The starting design is an antibody Fv modelled against a largely helical face of the acyl carrier protein of Mesomycoplasma hyorhinis. Nothing here is measured: structures and outcomes alike are computed predictions.

Target: MKKLIYDKLKSYSNKSIHDDSDIYSIGLDSLDFVELITELEEKYNIEITDEELLKAKTVKDVIDLVESKVKK

Starting design: VH: EVQLVESGGGLVQPGGSLRLSCAASGFDVDDYAIHWVRQAPGKGLEWVAYIDLDVNRISYADSVKGRFTISADTSKNTAYLQMNSLRAEDTAVYYCARGRGLLPFSLEYWGQGTLVTVSS VL: DIQMTQSPSSLSASVGDRVTITCRASQSIKYRLAWYQQKPGKAPKLLIYSASRLQSGVPSRFSGSRSGTDFTLTISSLQPEDFATYYCQQLSLSPSTFGQGTKVEIK

Predicted structure:
Amino acid sequence: MKKLIYDKLKSYSNKSIHDDSDIYSIGLDSLDFVELITELEEKYNIEITDEELLKAKTVKDVIDLVESKVKK
Amino acid sequence: EVQLVESGGGLVQPGGSLRLSCAASGFDVDDYAIHWVRQAPGKGLEWVAYIDLDVNRISYADSVKGRFTISADTSKNTAYLQMNSLRAEDTAVYYCARGRGLLPFSLEYWGQGTLVTVSS
Amino acid sequence: DIQMTQSPSSLSASVGDRVTITCRASQSIKYRLAWYQQKPGKAPKLLIYSASRLQSGVPSRFSGSRSGTDFTLTISSLQPEDFATYYCQQLSLSPSTFGQGTKVEIK
Repeated sequence: MKKLIYDKLKSYSNKSIHDDSDIYSIGLDSLDFVELITELEEKYNIEITDEELLKAKTVKDVIDLVESKVKK
Repeated sequence: EVQLVESGGGLVQPGGSLRLSCAASGFDVDDYAIHWVRQAPGKGLEWVAYIDLDVNRISYADSVKGRFTISADTSKNTAYLQMNSLRAEDTAVYYCARGRGLLPFSLEYWGQGTLVTVSS
Repeated sequence: DIQMTQSPSSLSASVGDRVTITCRASQSIKYRLAWYQQKPGKAPKLLIYSASRLQSGVPSRFSGSRSGTDFTLTISSLQPEDFATYYCQQLSLSPSTFGQGTKVEIK
């Protein structure tokens, strides 16, 4: 899962991407972000709420969020 | 740089067995879904099976359930299709393909195909 | 199982023509549809994913659209390299299925 999230993020941006990278600073527009979240929800058969998305600030936050929902 | 190379096709009699290999490079088979898709001569595409080690999922088309087994060896970066109890209708070119990542059924990269002929 | 009914089975067209190909799903699949191009003796090539999203490296003359369970691939101005067979595929987590194919031939 981590590798796939990184690869998807790299498809949006030329910038170097790390766990502590700010999601909004890597160049995703709102349409890209909706695409990413929709694909994560469908692949991992999870639901991510707007409240949970507002709390996720870094790449690691997104990975941890998805991982917590899959393990549940 | 992503490449998929199928091998193991050939001529086999009805009731026989073959194992197809899909050697992957440029990505890890434990990250991306690998599919087998077949095409009978002069016919359309038929999805056969997939393995997705990222989510620990394996699935088969009804036409091959109980006869075919998909597997992967991460140390060799290779997926396999074990085909048992082969029938004439299994005659086809067999492609392996890699899913797009987060959209595992969108088949972004394809191998060249390997021909399986099931004939008396 | 989800059936994909593709039409037409074949068509003849000239360079520069607008070409449309339709797939209908037997039940709702949302945006879970891909389009592929296949030339003789070659593996299929992904054109469109998620009903309307263009794969990287695919010319912008290709587009996809959805109306309910009806999906359309459009080639706005047919080029010589576009003569091929086209397939739709439903992208369900259940057994995936392809349409029967549409052969686009030179007139």

Numbering runs sequentially along each chain, not by an antibody scheme. Binder residues are marked VH or VL; unmarked ones belong to the target.

VH Leu102, in CDR-H3, sits among target Leu4, Lys8, Glu39 and Leu40. Beside it, VH Leu103 rests on Glu39 and VH Pro104 on Lys43, while VH Arg100 lies near the similarly charged Lys8. CDR-H1 covers Lys3, Leu4 and Asp7, and CDR-H2 meets Met1, Lys43 and Tyr44. VL Arg53, in CDR-L2, forms a salt bridge with Glu35.

Logged VH Asp54Ser, VH Gly101Gln and VL Tyr49Leu. Predicted affinity for the target: much worse. In the parent sequence, meaning the best design so far, VH Asp54 pairs with Lys43 and hydrogen-bonds to Tyr44 and the Met1 backbone, while the other two residues only graze the target. The variant cannot be placed reliably. Losing the aspartate's charge is a plausible cause, though the mutations are not separated.

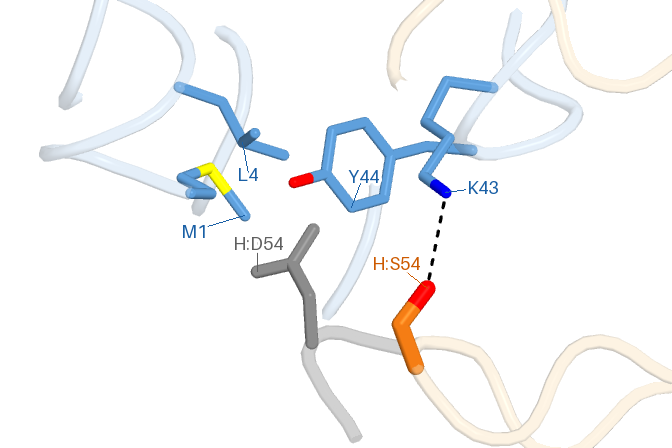
VH Asp54Ser beside Met1, Leu4, Lys43 and Tyr44, with the old side chain gray, the new one orange and target residues blue. Dashes in these pictures mark polar contacts in a single prediction; the text goes by what most predictions agree on, which may be fewer bonds.

Put simply, VH Val55Leu, VH Leu102Asn and VH Pro104Val are predicted to make this binder stick far less tightly. VH Val55 normally leans on Tyr44, and both CDR-H3 residues also lie against the target. No dependable binding geometry remains, perhaps because polar asparagine suits the hydrophobic surface of Leu4 and Leu40 poorly.

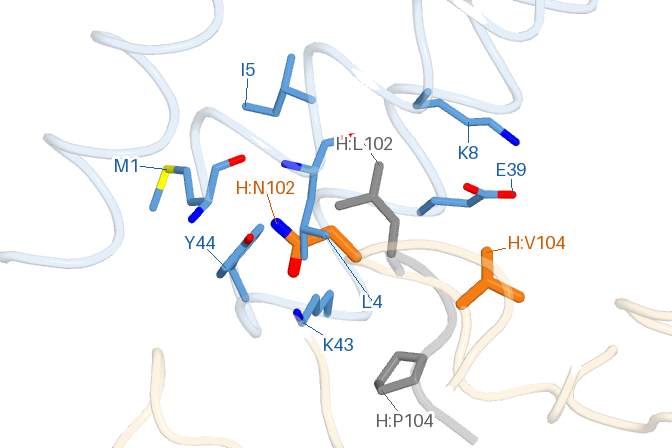
VH Leu102Asn and VH Pro104Val overlaid on the parent pose, near Leu4, Lys8, Glu39 and Lys43.

According to the prediction, VL Leu91Glu makes the binder better at holding the target. Neither side chain at this CDR-L3 position keeps a steady contact with the target, so contacts do not explain the gain. An indirect effect on neighbouring loops is possible. The mutation enters the parent sequence.

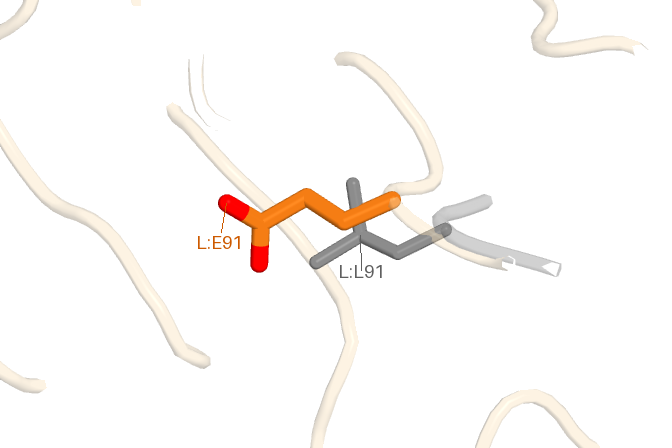
VL Leu91Glu, with no target residue near enough to draw.

Logged VH Asp52Phe, VH Pro104Met and VL Leu93Phe. Predicted affinity: sharply reduced. In the parent, VH Asp52 forms a salt bridge with Lys43, VH Pro104 now only brushes that lysine, and VL Leu93 has no lasting contact. The variant's placement is uncertain. A bulky, neutral ring cannot replace the charge pair, which may contribute.

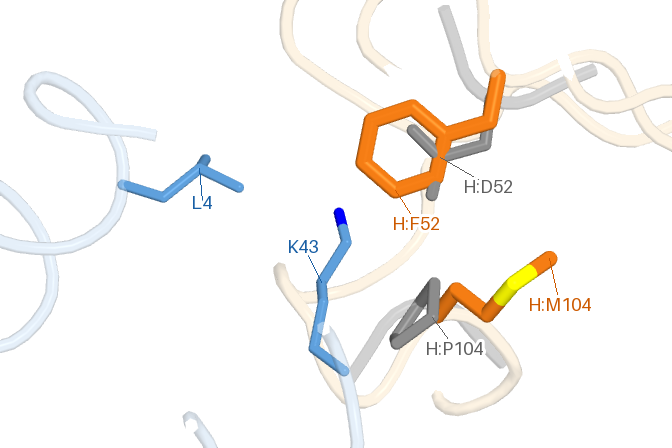
VH Asp52Phe and VH Pro104Met overlaid on the parent pose, near Leu4 and Lys43.

Put simply, VH Gly101Glu is predicted to make this binder stick far less tightly. The glycine lightly touches Leu4 and Lys43, and the variant yields no trustworthy complex from which to read new contacts. The cause is unclear, and the result speaks only for glutamate in this particular sequence.

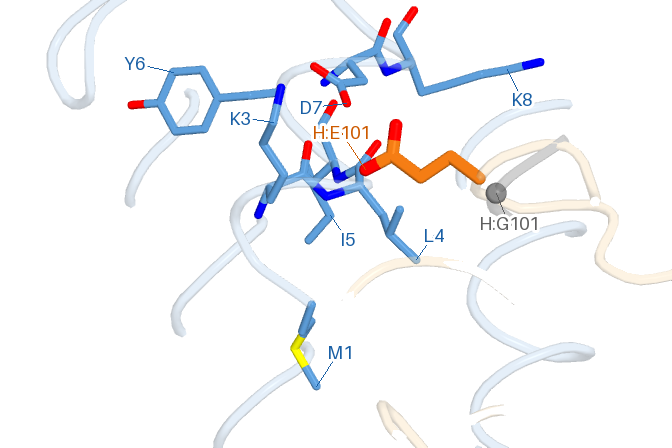
VH Gly101Glu overlaid on the parent pose, near Leu4, Asp7 and Lys8.

According to the prediction, VH Leu103Lys leaves the binder about as good at holding the target. Both side chains lie against Glu39. Lysine's long carbon stem apparently stands in for leucine, and no salt bridge appears despite the opposite charges. The parent sequence keeps leucine.

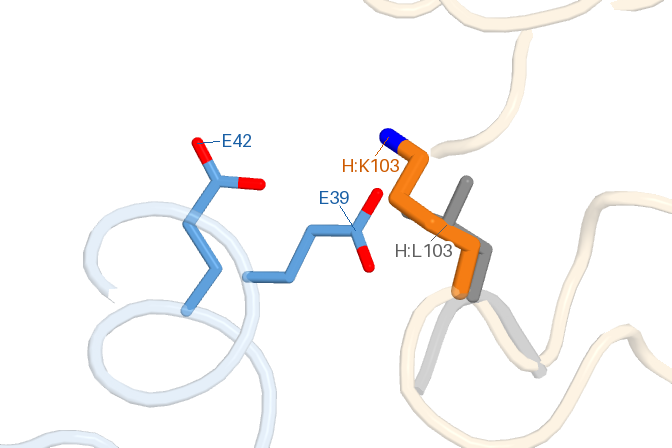
VH Leu103Lys beside Glu39 and Glu42.

Logged VH Leu53Thr, VH Ile58Thr and VL Glu91Leu. Computed affinity: much lower. None of these positions steadily touches the target in the parent, yet the variant has no convincing placement. The VL reversion undoes an earlier gain and the threonines might disturb the shape of CDR-H2, but the contacts offer no explanation.

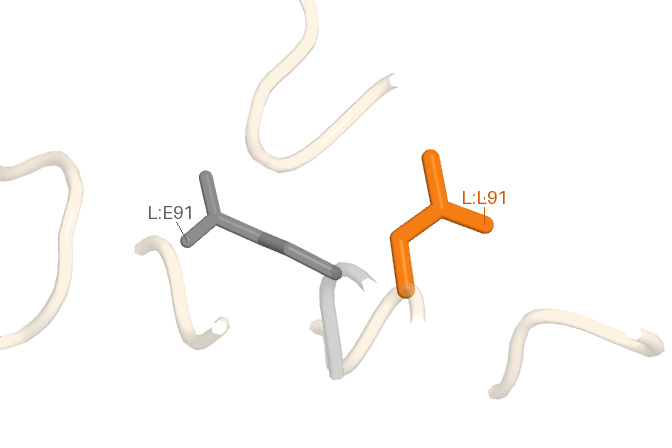
VL Glu91Leu overlaid on the parent pose, with no target residue in range.

Put simply, VH Gly101Glu, VH Leu103Lys and VL Leu93Ile are predicted to make this binder stick more tightly. Where glycine hardly reached the target, VH Glu101 lies against Leu4, Asp7 and Lys8 and forms a salt bridge with Lys8. VH Lys103 stays on Glu39, and VL position 93 still makes no steady contact. Elsewhere, VH Asp54 gains packing against Leu4 and VH Val55 loses it against Lys43.

Alone, the glutamate is strongly unfavorable and the lysine neutral, so the gain depends on the combination. The lysine may balance the loop's added negative charge, although a role for VL Ile93 cannot be excluded. All three mutations enter the parent sequence.

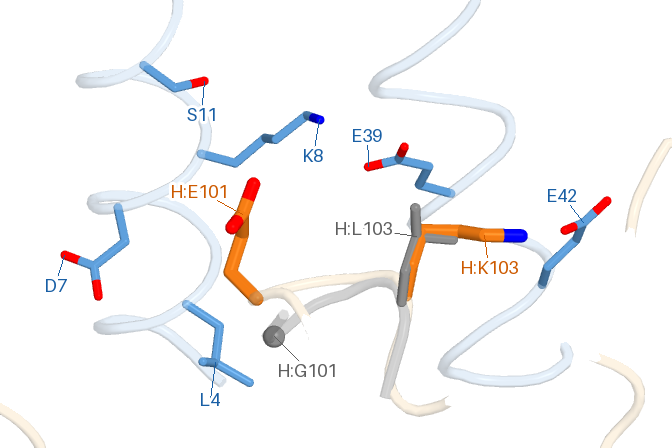
VH Gly101Glu and VH Leu103Lys near Leu4, Asp7, Lys8 and Glu39.

According to the prediction, VH Tyr32Leu makes the binder far worse at holding the target. This CDR-H1 tyrosine rests on Leu4 and hydrogen-bonds to Asp7, and without it the complex is poorly defined. Leucine is hydrophobic but has neither the flat ring nor the hydroxyl, suggesting that one or both matter here.

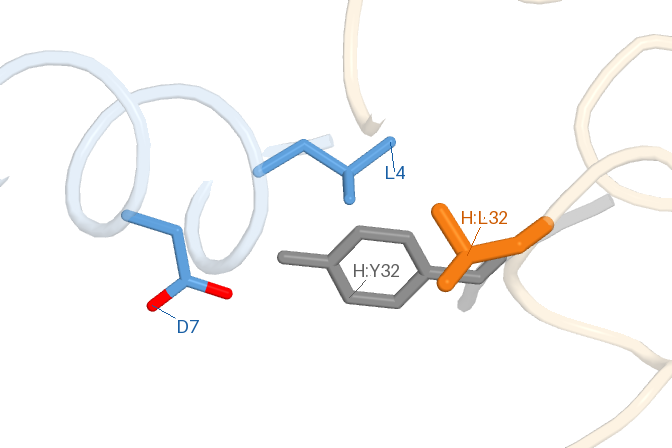
VH Tyr32Leu beside Leu4 and Asp7.

Logged VH Asp52Glu, VH Leu102Thr and VL Arg32Lys. Predicted affinity: greatly weakened. In the parent, VH Asp52 pairs with Lys43 and VL Arg32 with Glu42. Their replacements keep the charge but alter the reach, while threonine is shorter and more polar than the central leucine. Any of these could account for the lack of a reliable pose.

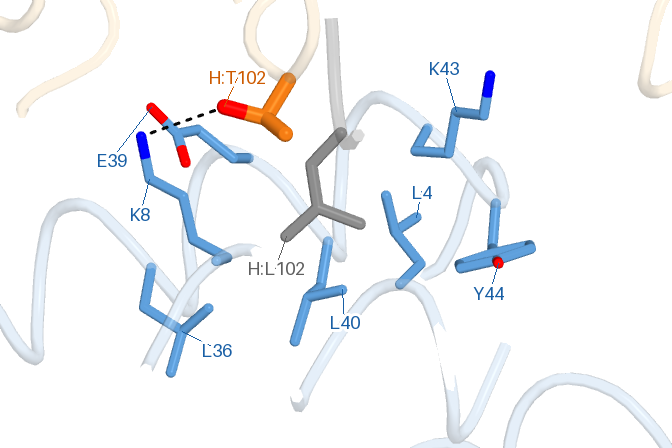
VH Leu102Thr among Leu4, Lys8, Glu39 and Leu40.

Put simply, VH Asp31His, VH Tyr32Phe and VL Arg53Asn are expected to make this binder stick much less tightly. In the parent, VH Asp31 lies against Lys3, and VL Arg53 reaches both Glu35 and the Leu31 backbone. The new contacts cannot be read with confidence. Phenylalanine lacks the hydroxyl that suits Asp7, and asparagine lacks arginine's charge and length, so several losses may add up.

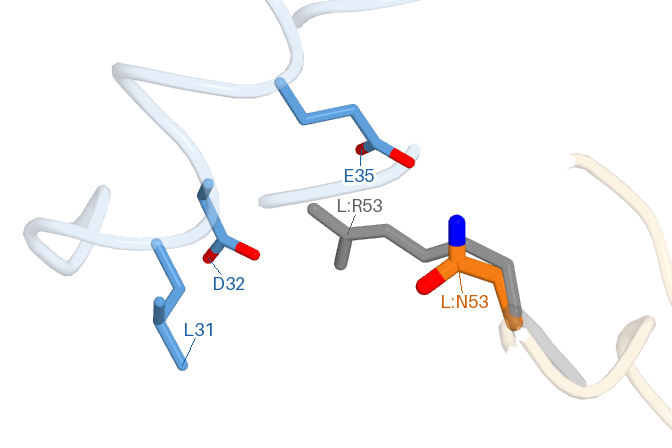
VL Arg53Asn overlaid on the parent pose, near Leu31, Asp32 and Glu35.

According to the prediction, VH Tyr32Ser, VH Asp54Val and VL Arg53Leu make the binder much worse at holding the target. The mutations remove the side chains that bond to Asp7, Lys43 and Glu35, respectively, and no credible pose emerges. Stripping polar partners from three loops at once probably leaves too little to orient the Fv.

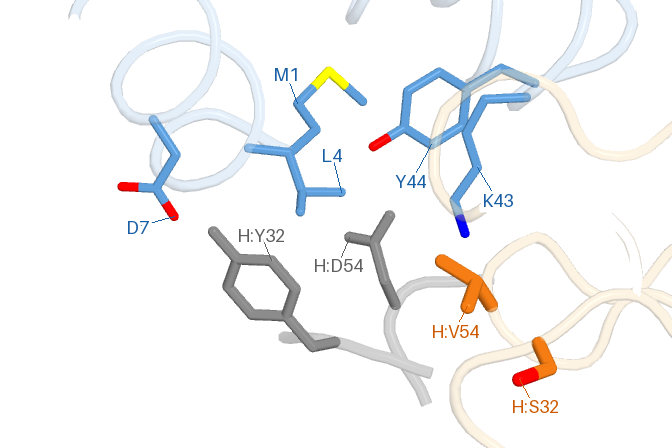
VH Asp54Val and VH Tyr32Ser near Met1, Leu4, Asp7, Lys43 and Tyr44.

Logged VH Glu101Gly, VH Leu102Ala and VH Lys103Leu. Modelled affinity: far lower. Glycine cannot pair with Lys8, and alanine is likely too small to span Leu4 and Leu40. The variant has no well-defined pose. Earlier designs do dock with the same flanking glycine and leucine, which casts suspicion on the alanine without isolating it.

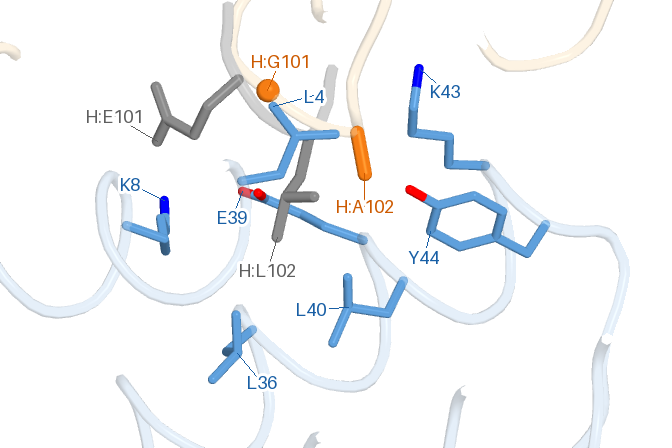
VH Leu102Ala and VH Glu101Gly near Leu4, Lys8, Glu39 and Leu40.

Put simply, VH Asp31Ser, VH Glu101Gly and VH Lys103Leu are predicted to make this binder stick far less tightly. Here the complex remains interpretable. VH Ser31 only skims Lys3, VH Leu103 stays on Glu39, and VH Gly101 trades the glutamate's packing and salt bridge for a backbone hydrogen bond to Lys43. VH Asp54 also loses packing against Leu4, as does VL Arg53 against Glu35. VH Val55 regains Lys43 and VH Arg100 no longer sits close to Lys8, but these changes apparently do not compensate.

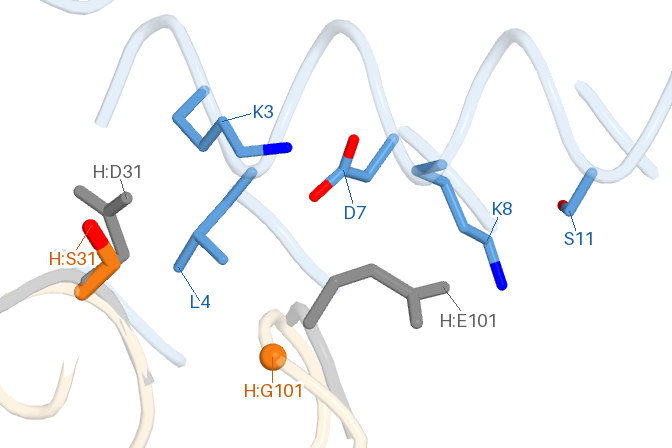
VH Glu101Gly and VH Asp31Ser near Lys3, Leu4, Asp7 and Lys8.

According to the prediction, VH Asp31Tyr, VL Arg32His and VL Arg53Met make the binder worse at holding the target. The tyrosine keeps the contact with Lys3 and extends to Leu4. However, the VL salt bridges to Glu42 and Glu35 dwindle to glancing contacts, and the hydrogen bond to Leu31 disappears. The lost charge pairing seems to outweigh the added packing.

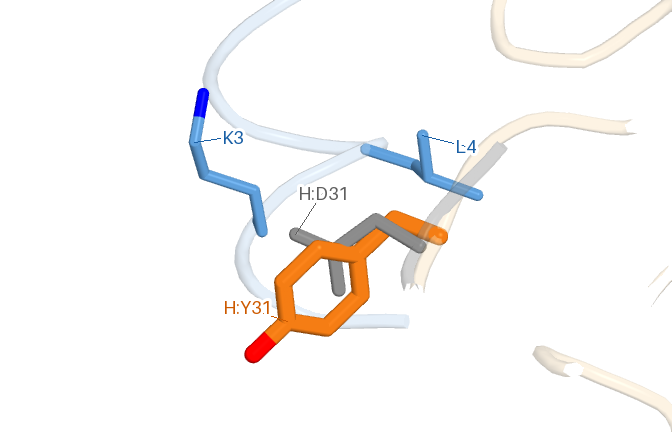
VH Asp31Tyr beside Lys3 and Leu4.

Logged VH Asp54Phe. Predicted affinity: much worse. The aspartate bonds with Met1, Lys43 and Tyr44 and rests against Leu4, whereas the phenylalanine variant cannot be positioned with confidence. This single mutation isolates the site and suggests that it needs a compact, charged hydrogen-bond acceptor.

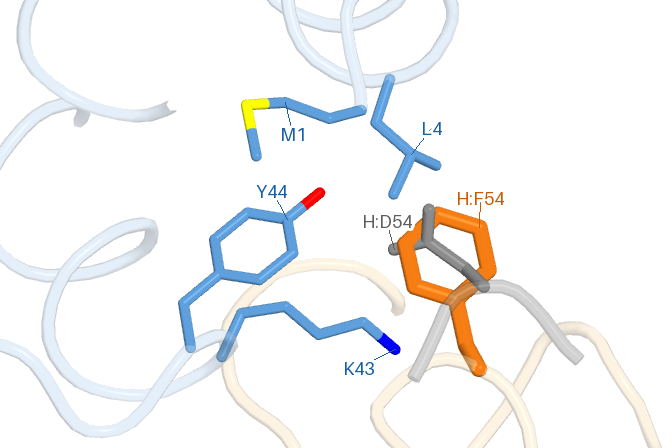
VH Asp54Phe beside Met1, Leu4, Lys43 and Tyr44.

The best design overall carries VH Gly101Glu, VH Leu103Lys, VL Leu91Glu and VL Leu93Ile. Its predicted binding is far better than that of the start, with moderate confidence in the modelled interface.

Final design: VH: EVQLVESGGGLVQPGGSLRLSCAASGFDVDDYAIHWVRQAPGKGLEWVAYIDLDVNRISYADSVKGRFTISADTSKNTAYLQMNSLRAEDTAVYYCARGRELKPFSLEYWGQGTLVTVSS VL: DIQMTQSPSSLSASVGDRVTITCRASQSIKYRLAWYQQKPGKAPKLLIYSASRLQSGVPSRFSGSRSGTDFTLTISSLQPEDFATYYCQQESISPSTFGQGTKVEIK

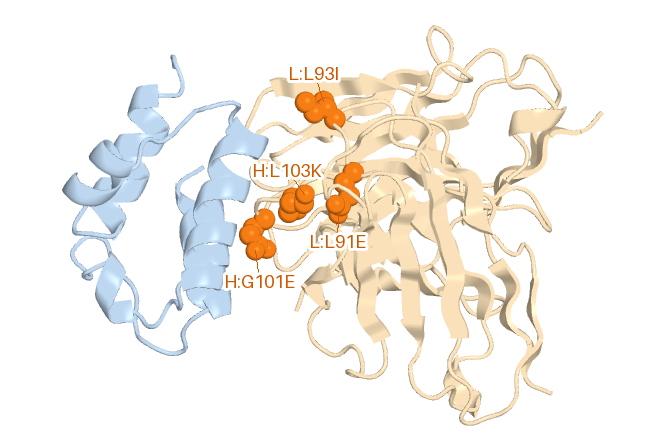
The final complex, with the target pale blue, the binder pale orange and side chains that differ from the start as orange spheres.

The predictions favor a hydrophobic centre surrounded by matched charges. Leucine at VH 102 covers Leu4 and Leu40, and tyrosine at VH 32 serves both Leu4 and Asp7. Acidic side chains face the target's lysines: aspartates at VH 52 and VH 54 for Lys43, and glutamate at VH 101 for Lys8, the latter favored only in the company of VH Lys103 and VL Ile93. Arginines at VL 32 and VL 53 meet Glu42 and Glu35, while glutamate at VL 91 helps without steady contact.

The clearest things to avoid, each tested alone, are leucine at VH 32, phenylalanine at VH 54 and glutamate at VH 101 without its companion mutations. The predictions also disfavor smaller or polar residues at VH 102 and loss of the VL arginines, though that evidence comes only from combined mutations.